The target is an Lrp/AsnC ligand binding domain-containing protein from Candidatus Naiadarchaeales.

Target sequence: MISAYVLGKVEPNQEKKVVTGLKSIKGIKKAEITFGQYDFVAEVEAKDEIELKSILVDKVRLVSGIAATMTLIANNGRSA

Starting antibody Fv, numbered sequentially along each chain: VH: EVKLVESGGGLVQPGGSLKLSCATSGFTFSDYDMYWVRQNSEKRLEWVAFISYSGSRKFYADIVKGRFTISRDNAKNTLYLQMSRLKSEDTAMYYCTRDNFGLDLEVYVEGSFVDWGQGTLVTVSA VL: DIQMTQTTSSLSASLGDRVTISCRASQDISLFLNWYQQKPDGTVKLLIFYASILHSGVPSRFSGSGSGTDYSLTISNLEQEDIATYFCQQNFYFQSTFGGGTKLEIL

Predicted starting complex, target first:
Amino acid sequence: MISAYVLGKVEPNQEKKVVTGLKSIKGIKKAEITFGQYDFVAEVEAKDEIELKSILVDKVRLVSGIAATMTLIANNGRSA
Amino acid sequence: EVKLVESGGGLVQPGGSLKLSCATSGFTFSDYDMYWVRQNSEKRLEWVAFISYSGSRKFYADIVKGRFTISRDNAKNTLYLQMSRLKSEDTAMYYCTRDNFGLDLEVYVEGSFVDWGQGTLVTVSA
Amino acid sequence: DIQMTQTTSSLSASLGDRVTISCRASQDISLFLNWYQQKPDGTVKLLIFYASILHSGVPSRFSGSGSGTDYSLTISNLEQEDIATYFCQQNFYFQSTFGGGTKLEIL
């Protein structure tokens, strides 16, 4: 299992639309509007790097209203 | 090792067409988003086009939209740029570039031109 | 479009010096800024992404800083191999744009 955290900026006044769109994606565990440097955060869980890439590139990037994202990829320390 | 080799550049008259190719090796091509970036004679760099790893999404710089088409053949590990209605301002060295995303990345940011080829020169001149 | 400005087109410095190259965006780009090195033979490398993160394999004498509209690349302890032109690039939007470049020469 791989966890990742997507931190993003949105087009003006698109925060709610973007978070709603993110929540509909399989593999997004949470998506929230945030204050400060980023407009939203989303928690991603994937079984492997291939699935993570599919979620980030094919699904997250299709969400209308996202300007840019920075994704932190974590090894969540899962034990066998 | 990652290799990106552009070809298909040349001299063409205004209004003409060219198709650029970028042959890739040393990585799983079908896993990576790809870009075309160009550099003119004044050394200014411009992003030209984007294509997602599957080919399902394509984006273009406004100055080439409607004239250029990016495509990829994942079975041949090759990226393409079809250029039509060429103008003198399209004269540039055209680079094939790969986005970042791999096994050892801790941070992923879209739109970074991580690996670059050597380029292929396109000259549009009467 | 977001315009990226590198007002200094060329710099001269001595081996061992510390130099800073500036880049300004026409609007807030929220750290979505990269730095590239183009050697005289034309080869291009990514140095820094997301304003301050060093790309794998890049020497630690390179660093990036800034926020909002104002960003800098710093090269400490200049070496001969640092002769190059340095470009900033914003990736806040897909319509990515580059600065005009800063050519570094070593005296």
């Amino acid at each position: 299992m791989i966890s990742a955290y997507v931190l993003g900026k949105v087009e003006p006044n698109q925060e709610k639309k973007v978070v709603t769109g993110l929540k509909s994606i399989k593999g997004i565990k949470k998506a929230e509007i945030t204050f400060g440097q980023y407009d939203f955060v989303a928690e991603v869980e994937a079984k492997d790097e291939i699935e993570l890439k599919s979620i980030l590139v094919d699904k997250v990037r299709l969400v209308s209203g996202i300007a840019a994202t920075m994704t932190l990829i974590a090894n969540n320390g899962r034990s066998a | 090792e990652v290799k990106l080799v552009e070809s298909g550049g040349g001299l063409v008259q205004p209004g003409g067409s060219l198709k650029l190719s970028c042959a890739t090796s040393g990585f799983t091509f079908s896993d990576y988003d790809m870009y075309w970036v160009r550099q003119n004679s004044e050394k200014r760099l411009e992003w030209v086009a984007f294509i997602s790893y599957s080919g399902s999404r394509k984006f273009y710089a406004d100055i080439v939209k409607g004239r250029f088409t990016i495509s990829r053949d994942n079975a041949k590990n090759t990226l393409y740029l079809q250029m039509s209605r060429l103008k003198s301002e399209d004269t540039a060295m055209y680079y094939c570039t790969r986005d970042n995303f791999g096994l050892d990345l801790e941070v992923y940011v879209e739109g970074s031109f991580v690996d670059w080829g050597q380029g292929t020169l396109v000259t549009v001149s009467a | 479009d977001i315009q990226m400005t590198q007002t200094t087109s060329s710099l001269s410095a001595s081996l061992g010096d510390r130099v800073t190259i500036s880049c300004r965006a026409s609007q807030d780009i929220s750290l979505f800024l990269n730095w590239y090195q183009q050697k005289p033979d034309g080869t291009v490398k990514l140095l820094i992404f997301y304003a301050s993160i060093l790309h794998s394999g890049v020497p630690s004498r390179f660093s990036g800083s800034g926020s909002g509209t104002d960003y800098s690349l710093t090269i400490s302890n200049l070496e001969q191999e640092d002769i190059a032109t340095y470009f900033c690039q914003q990736n806040f939007y897909f319509q990515s744009t580059f600065g005009g470049g800063t050519k570094l020469e070593i005296l």

No binder here has been made or tested; structures and binding effects alike are predictions.

If you make heavy-chain Asp31Ser/light-chain Tyr50Met in the starting binder, predicted binding goes up. Ser31 in CDR-H1 loses a backbone hydrogen bond to target Lys53. Met50 in CDR-L2 still packs against target Met70 but gives up target Tyr38, which light-chain Phe32 now covers. Flexible methionine may suit this nonpolar patch, though neither swap is isolated. This becomes the current lead.

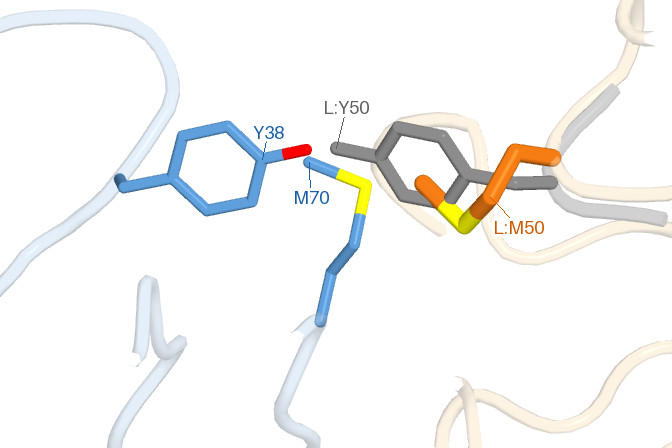
Light-chain Tyr50Met beside target Tyr38 and Met70, with the old side chain gray, the new one orange and target residues blue. Only one of the repeated predictions is pictured each time, with dashes for its possible hydrogen bonds; some don't hold up in repeat predictions, and the text doesn't count them.

For predicted binding, heavy-chain Leu105Ile/light-chain Tyr93Gln is neutral. Ile105 in CDR-H3 settles against target Ile73, which leucine only grazed, while Gln93 in CDR-L3 lets go of target Ala67. The packing gained and lost may cancel. The lead stays.

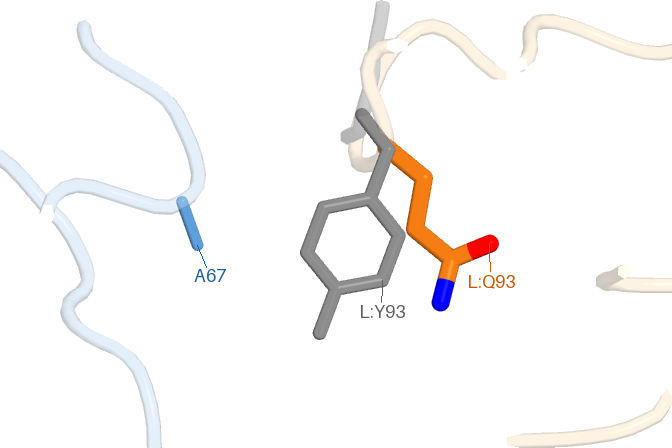
Light-chain Tyr93Gln near target Ala67.

The mutant heavy-chain Gly102Arg/light-chain Leu31Tyr shows diminished binding in the prediction. Gly102 only brushed target Glu49, and arginine forms no salt bridge there, merely skimming target Ile73. Tyr31 rests on target Gln37 as leucine did, but light-chain Ser30 loses its backbone hydrogen bond to that residue. The added bulk seems to buy nothing, and both swaps are dropped.

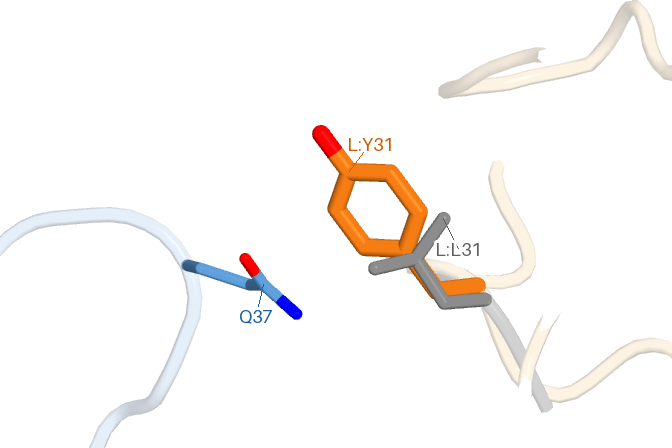
Light-chain Leu31Tyr beside target Gln37.

The binder bearing heavy-chain Ser31Asp/Tyr108Leu is predicted to fall far short of the current lead. Asp31 restores the bond to target Lys53. Leu108 keeps the backbone pairing with target Thr71, but packs on target Ile73 in place of Leu56 and Thr71. Losing a ring that spans helix and strand is a plausible cost, and the lead is unchanged.

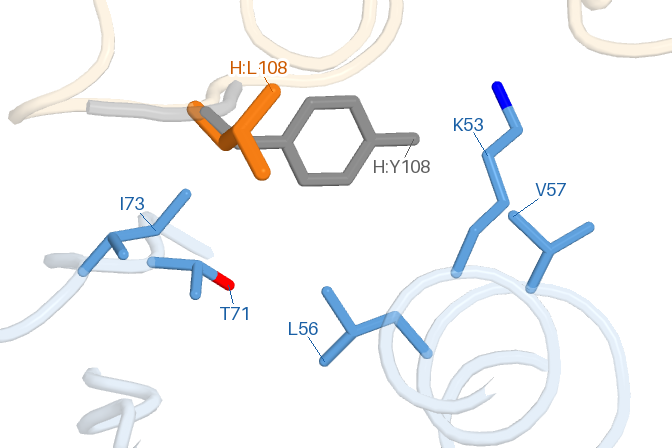
Heavy-chain Tyr108Leu among target Lys53, Leu56, Val57, Thr71 and Ile73.

Heavy-chain Asp33Tyr with light-chain Phe32Ile/Phe92Lys is a large predicted loss for binding. In the lead, Asp33 forms a salt bridge with target Lys53, Phe32 covers target Tyr38 and Ala68 through Met70, and Phe92 lies on target Lys9 and Ala67. The variant cannot be placed reliably, so its contacts are unknown and the blame cannot be divided. It is discarded.

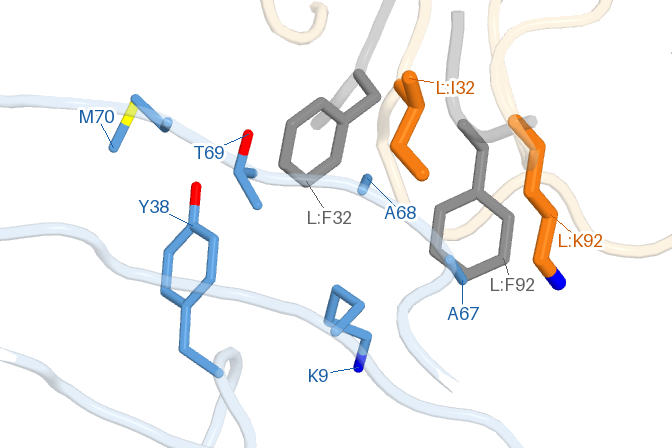
Light-chain Phe32Ile/Phe92Lys with target Lys9, Tyr38 and Ala67 through Met70.

There is reason to expect that heavy-chain Tyr53Phe/Ser56Asp with light-chain Ser30Ile/Tyr93Lys makes binding much weaker. Again no trustworthy pose emerges. In the lead, Tyr53 and Ser56 of CDR-H2 both hydrogen-bond to target Asp58, Ser30 touches target Lys9 and Gln37, and Tyr93 touches target Ala67. Removing hydroxyls and setting an acid beside target Asp58 could well be costly. The lead holds.

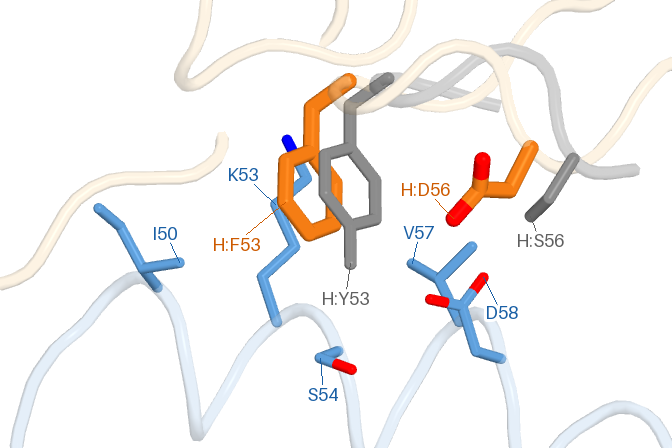
Heavy-chain Tyr53Phe/Ser56Asp near target Lys53, Val57 and Asp58.

If you make heavy-chain Ser31Trp with light-chain Phe92Tyr/Phe94Asn, modelled binding rises. Trp31 regains the backbone bond to target Lys53, Tyr92 keeps the packing on target Lys9 and Ala67, and Asn94 gives up a marginal touch on target Arg61. These modest changes do not clearly explain the gain. All three swaps carry forward.

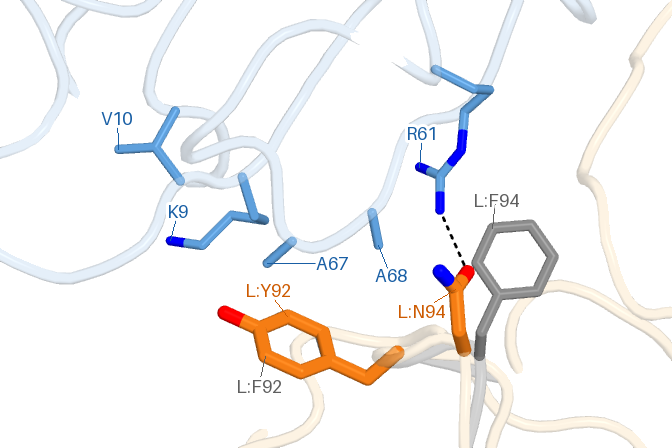
Light-chain Phe92Tyr/Phe94Asn near target Lys9, Arg61 and Ala67.

For binding, heavy-chain Phe101Tyr/Tyr108Phe with light-chain Asn94Met is predicted to be detrimental. Tyr101 keeps target Lys53 but loses Leu52 and Leu56, perhaps because a hydroxyl sits poorly among leucines. Phe108 retains its backbone bond to target Thr71 without the packing, and Met94, like asparagine, finds no lasting contact. None is kept.

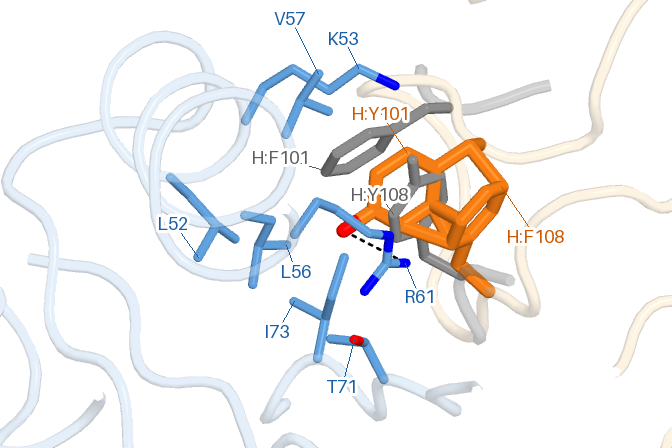
Heavy-chain Phe101Tyr/Tyr108Phe among target Leu52, Lys53, Leu56 and Thr71.

The mutant combining heavy-chain Glu106Lys/Tyr108Phe with light-chain Leu31Asn/Phe32Tyr has sharply diminished predicted binding. Lys106 preserves the backbone pairing with target Ile73, while Phe108 trades packing on target Thr71 for Leu56. Tyr32 bonds to the backbone of target Thr69 but leaves Met70, and Asn31 and light-chain Ser30 both loosen from target Gln37. The new hydrogen bond apparently cannot offset these losses, so the lead stands.

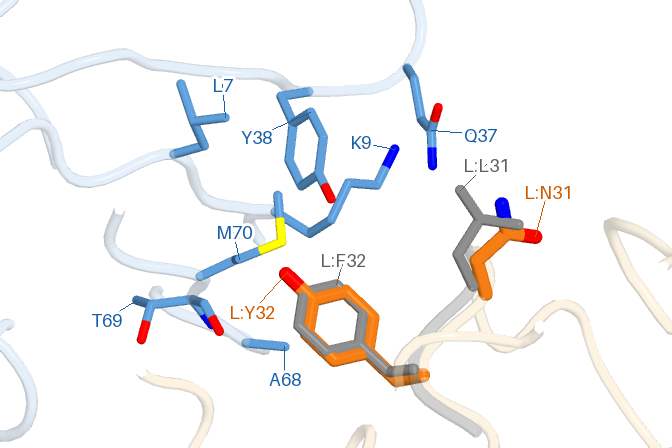
Light-chain Leu31Asn/Phe32Tyr with target Gln37, Tyr38, Thr69 and Met70.

The binder bearing heavy-chain Tyr53Asn/Arg57His/Glu106Val/Val107His is expected to underperform the current lead by a wide margin. Asn53 loses the ring's hold on target Lys53, Val57 and Asp58. His57 bonds to target Asp58 but abandons Val57, Arg61 and Leu62. Val106 keeps its backbone pairing, while His107 holds target Leu72 and loses Met70. So much lost packing probably explains the drop, and the variant is set aside.

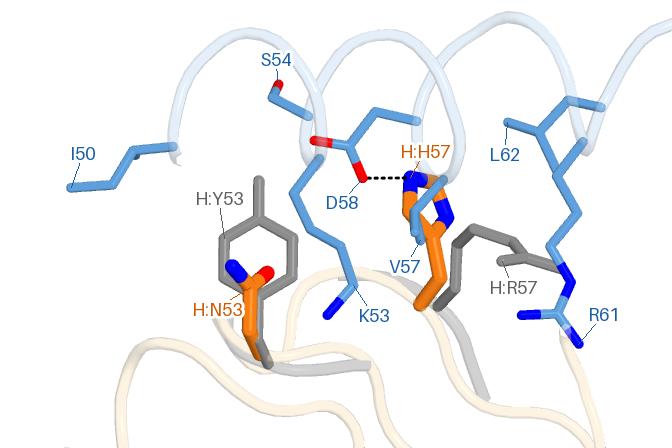
Heavy-chain Tyr53Asn/Arg57His along target Lys53, Val57, Asp58, Arg61 and Leu62.

Heavy-chain Arg57Gln/Glu106Lys with light-chain Leu31Gly/Asn94Leu is a predicted gain for binding. Arg57 held a positive charge close to target Arg61. Neutral Gln57 hydrogen-bonds to that arginine, while keeping the bond to the target's Val57 backbone and the packing on its Leu62. Trading repulsion for a hydrogen bond is the likeliest benefit, although it is not isolated. Lys106 pairs with target Ile73 as before, Gly31 and Leu94 make no stable contact, and heavy-chain Ser56 releases target Asp58. This is the new lead.

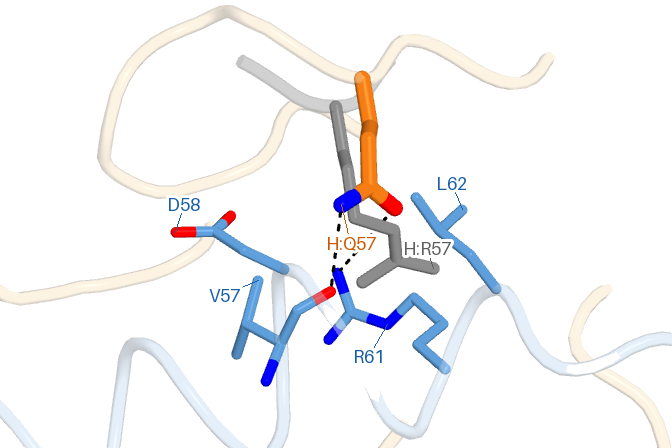
Heavy-chain Arg57Gln beside target Val57, Asp58, Arg61 and Leu62.

There is reason to expect that heavy-chain Asp33Trp/Gln57Arg/Val107Tyr leaves binding far weaker. Trp33 packs on target Val57 but forfeits salt bridges to target Lys53 and Arg61. Arg57 keeps target Leu62 without glutamine's hydrogen bonds, and Tyr107 touches target Met70 and Leu72 as valine did. Removing an acid and adding a base probably suits these basic helix residues badly. The lead is retained.

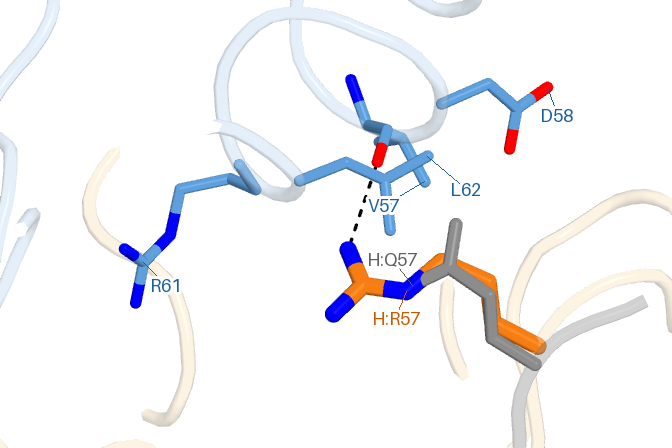
Heavy-chain Gln57Arg near target Val57, Arg61 and Leu62.

If you make heavy-chain Ser52Trp/Gln57Trp/Tyr108Trp/Glu110Arg, computed binding goes down. The binder adopts a different pose. Trp52, where serine hardly touched, reaches target Asp58, Arg61 and Leu62, while Trp57 keeps only Leu62. Trp108 shifts its backbone pairing from target Thr71 to Thr69, and position 110 exchanges a salt bridge with target Arg61 for one with Glu11. With the whole interface rearranged, no single contact explains the result. These swaps are dropped.

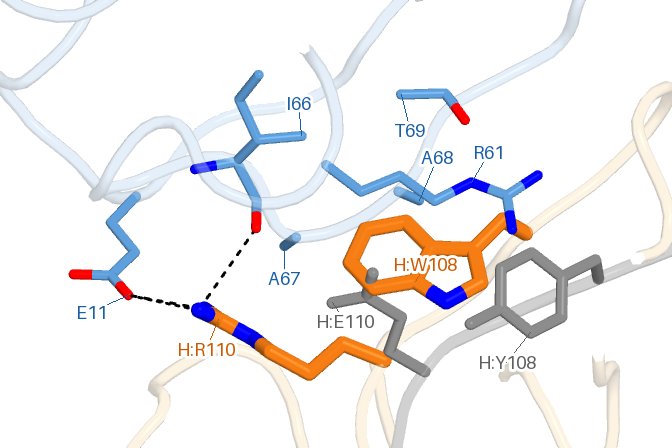
Heavy-chain Tyr108Trp/Glu110Arg near target Glu11, Arg61, Ala67 and Thr69, with the old binder laid onto the new pose.

For modelled binding, heavy-chain Gln57Phe/Leu105Gly/Val107Thr with light-chain Tyr92Phe is strongly detrimental. Phe57 packs on target Leu62 but cannot make glutamine's hydrogen bonds. Gly105 drops a faint contact with target Ile73, and the more polar Thr107 loses target Met70. Phe92 adds target Ala68, evidently too little to compensate, and the lead stays.

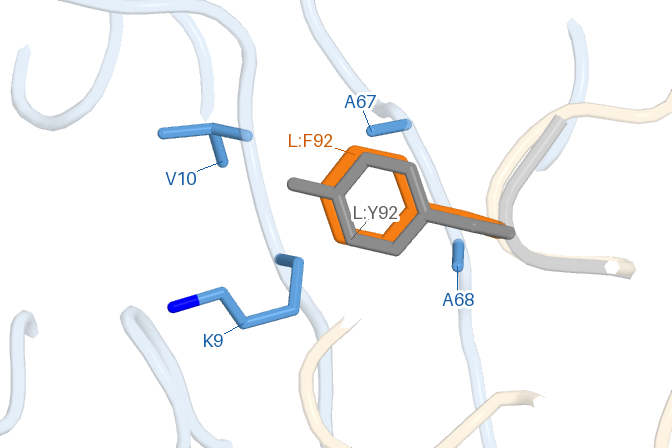
Light-chain Tyr92Phe beside target Lys9, Ala67 and Ala68.

The mutant heavy-chain Leu105Val/Lys106Leu preserves predicted binding. Position 105 still only skims target Ile73, and Leu106 pairs with it just as lysine did. Because that pairing uses backbone atoms, the side chain probably matters little. The lead does not change.

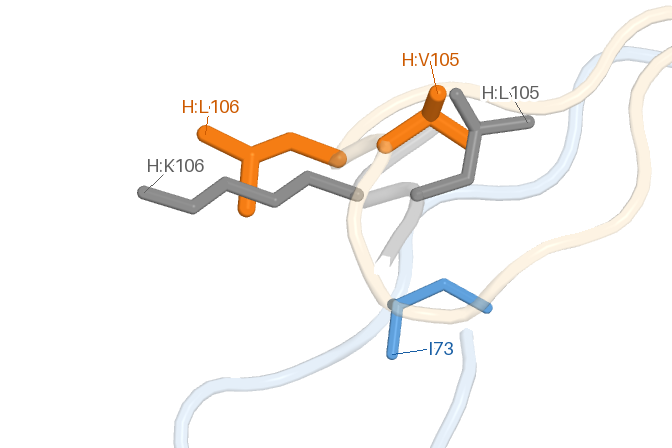
Heavy-chain Leu105Val/Lys106Leu beside target Ile73.

The binder bearing heavy-chain Tyr53Asp/Val109Leu with light-chain Tyr93Lys is predicted to trail the current lead badly. Asp53 gains a salt bridge to target Lys53 but loses Val57 and Asp58. Leu109 stays on target Met70, although light-chain Phe32 slips off it. Lys93 hardly reaches target Glu11, where tyrosine hydrogen-bonded and packed, and it loses target Ala67. Complementary charges seem a poor substitute for well-seated rings here, and nothing carries forward.

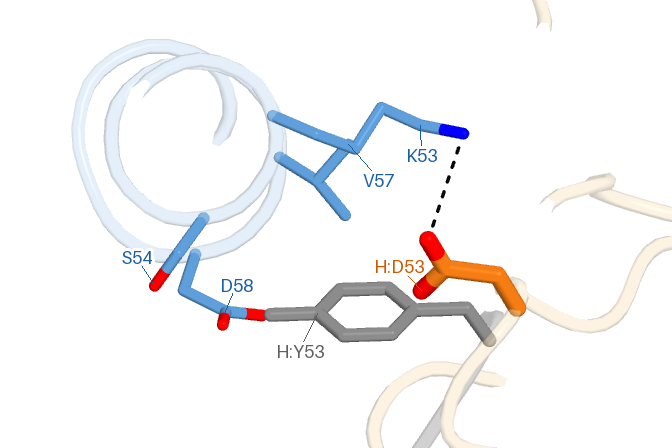
Heavy-chain Tyr53Asp near target Lys53, Val57 and Asp58.

Heavy-chain Gln57Tyr/Val109Leu is a large loss for expected binding. Tyr57 packs on target Asp58 and Leu62 but lacks the hydrogen bonds to target Val57 and Arg61. Leu109 again touches target Met70, while heavy-chain Phe101 comes away from target Leu52 and Leu56. Either the missing bonds or the larger leucine could be responsible. Neither swap is kept.

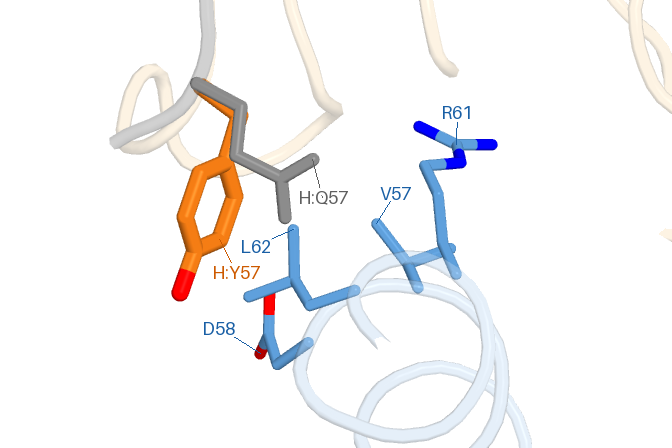
Heavy-chain Gln57Tyr among target Val57, Asp58, Arg61 and Leu62.

The best design overall carries heavy-chain Asp31Trp/Arg57Gln/Glu106Lys and light-chain Leu31Gly/Tyr50Met/Phe92Tyr/Phe94Leu relative to the start. It is predicted to bind far better, with a confidently modelled interface.

Final sequence: VH: EVKLVESGGGLVQPGGSLKLSCATSGFTFSWYDMYWVRQNSEKRLEWVAFISYSGSQKFYADIVKGRFTISRDNAKNTLYLQMSRLKSEDTAMYYCTRDNFGLDLKVYVEGSFVDWGQGTLVTVSA VL: DIQMTQTTSSLSASLGDRVTISCRASQDISGFLNWYQQKPDGTVKLLIFMASILHSGVPSRFSGSGSGTDYSLTISNLEQEDIATYFCQQNYYLQSTFGGGTKLEIL

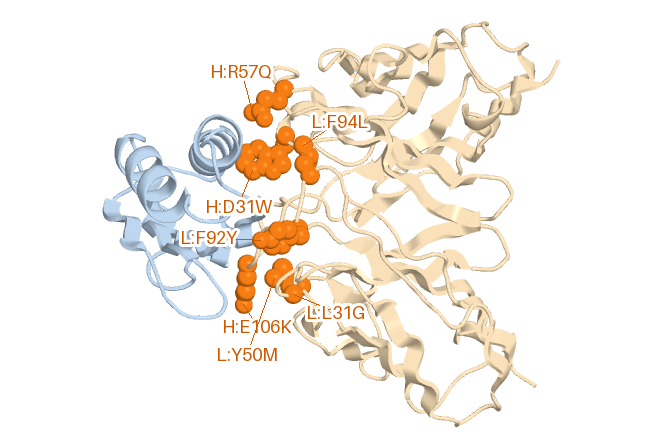
The whole final complex, with the target pale blue, the binder pale orange and side chains that differ from the start as orange spheres.

Because swaps always come in groups, preferences at single positions remain inferences. Against the target's helix, the predictions favor acids at heavy-chain 33, 99 and 110 to meet Lys53 and Arg61. They also favor heavy-chain Tyr53 for packing and bonding to target Asp58, neutral Gln57 for hydrogen bonds to target Val57 and Arg61, and nonpolar Phe101 against target Leu52 and Leu56. Heavy-chain Trp31 covers target Glu49 and Ile50.

Along the target's strand, they favor CDR-H3 backbone pairing with Thr71 and Ile73, with tyrosine at heavy-chain 108 and compact valines at 107 and 109. Light-chain Phe32 and Met50 complete the nonpolar cover over target Met70, while light-chain Tyr92 and Tyr93 lie across target Lys9, Glu11 and Ala67. Heavy-chain 105 and 106 appear tolerant, and light-chain 31 and 94 need no steady contact.

The predictions argue against positive charge near target Arg61, rings at heavy-chain 33 or 57, replacing heavy-chain Tyr53 or Tyr108, and polar substitutions that uncover target Met70 or the helix leucines.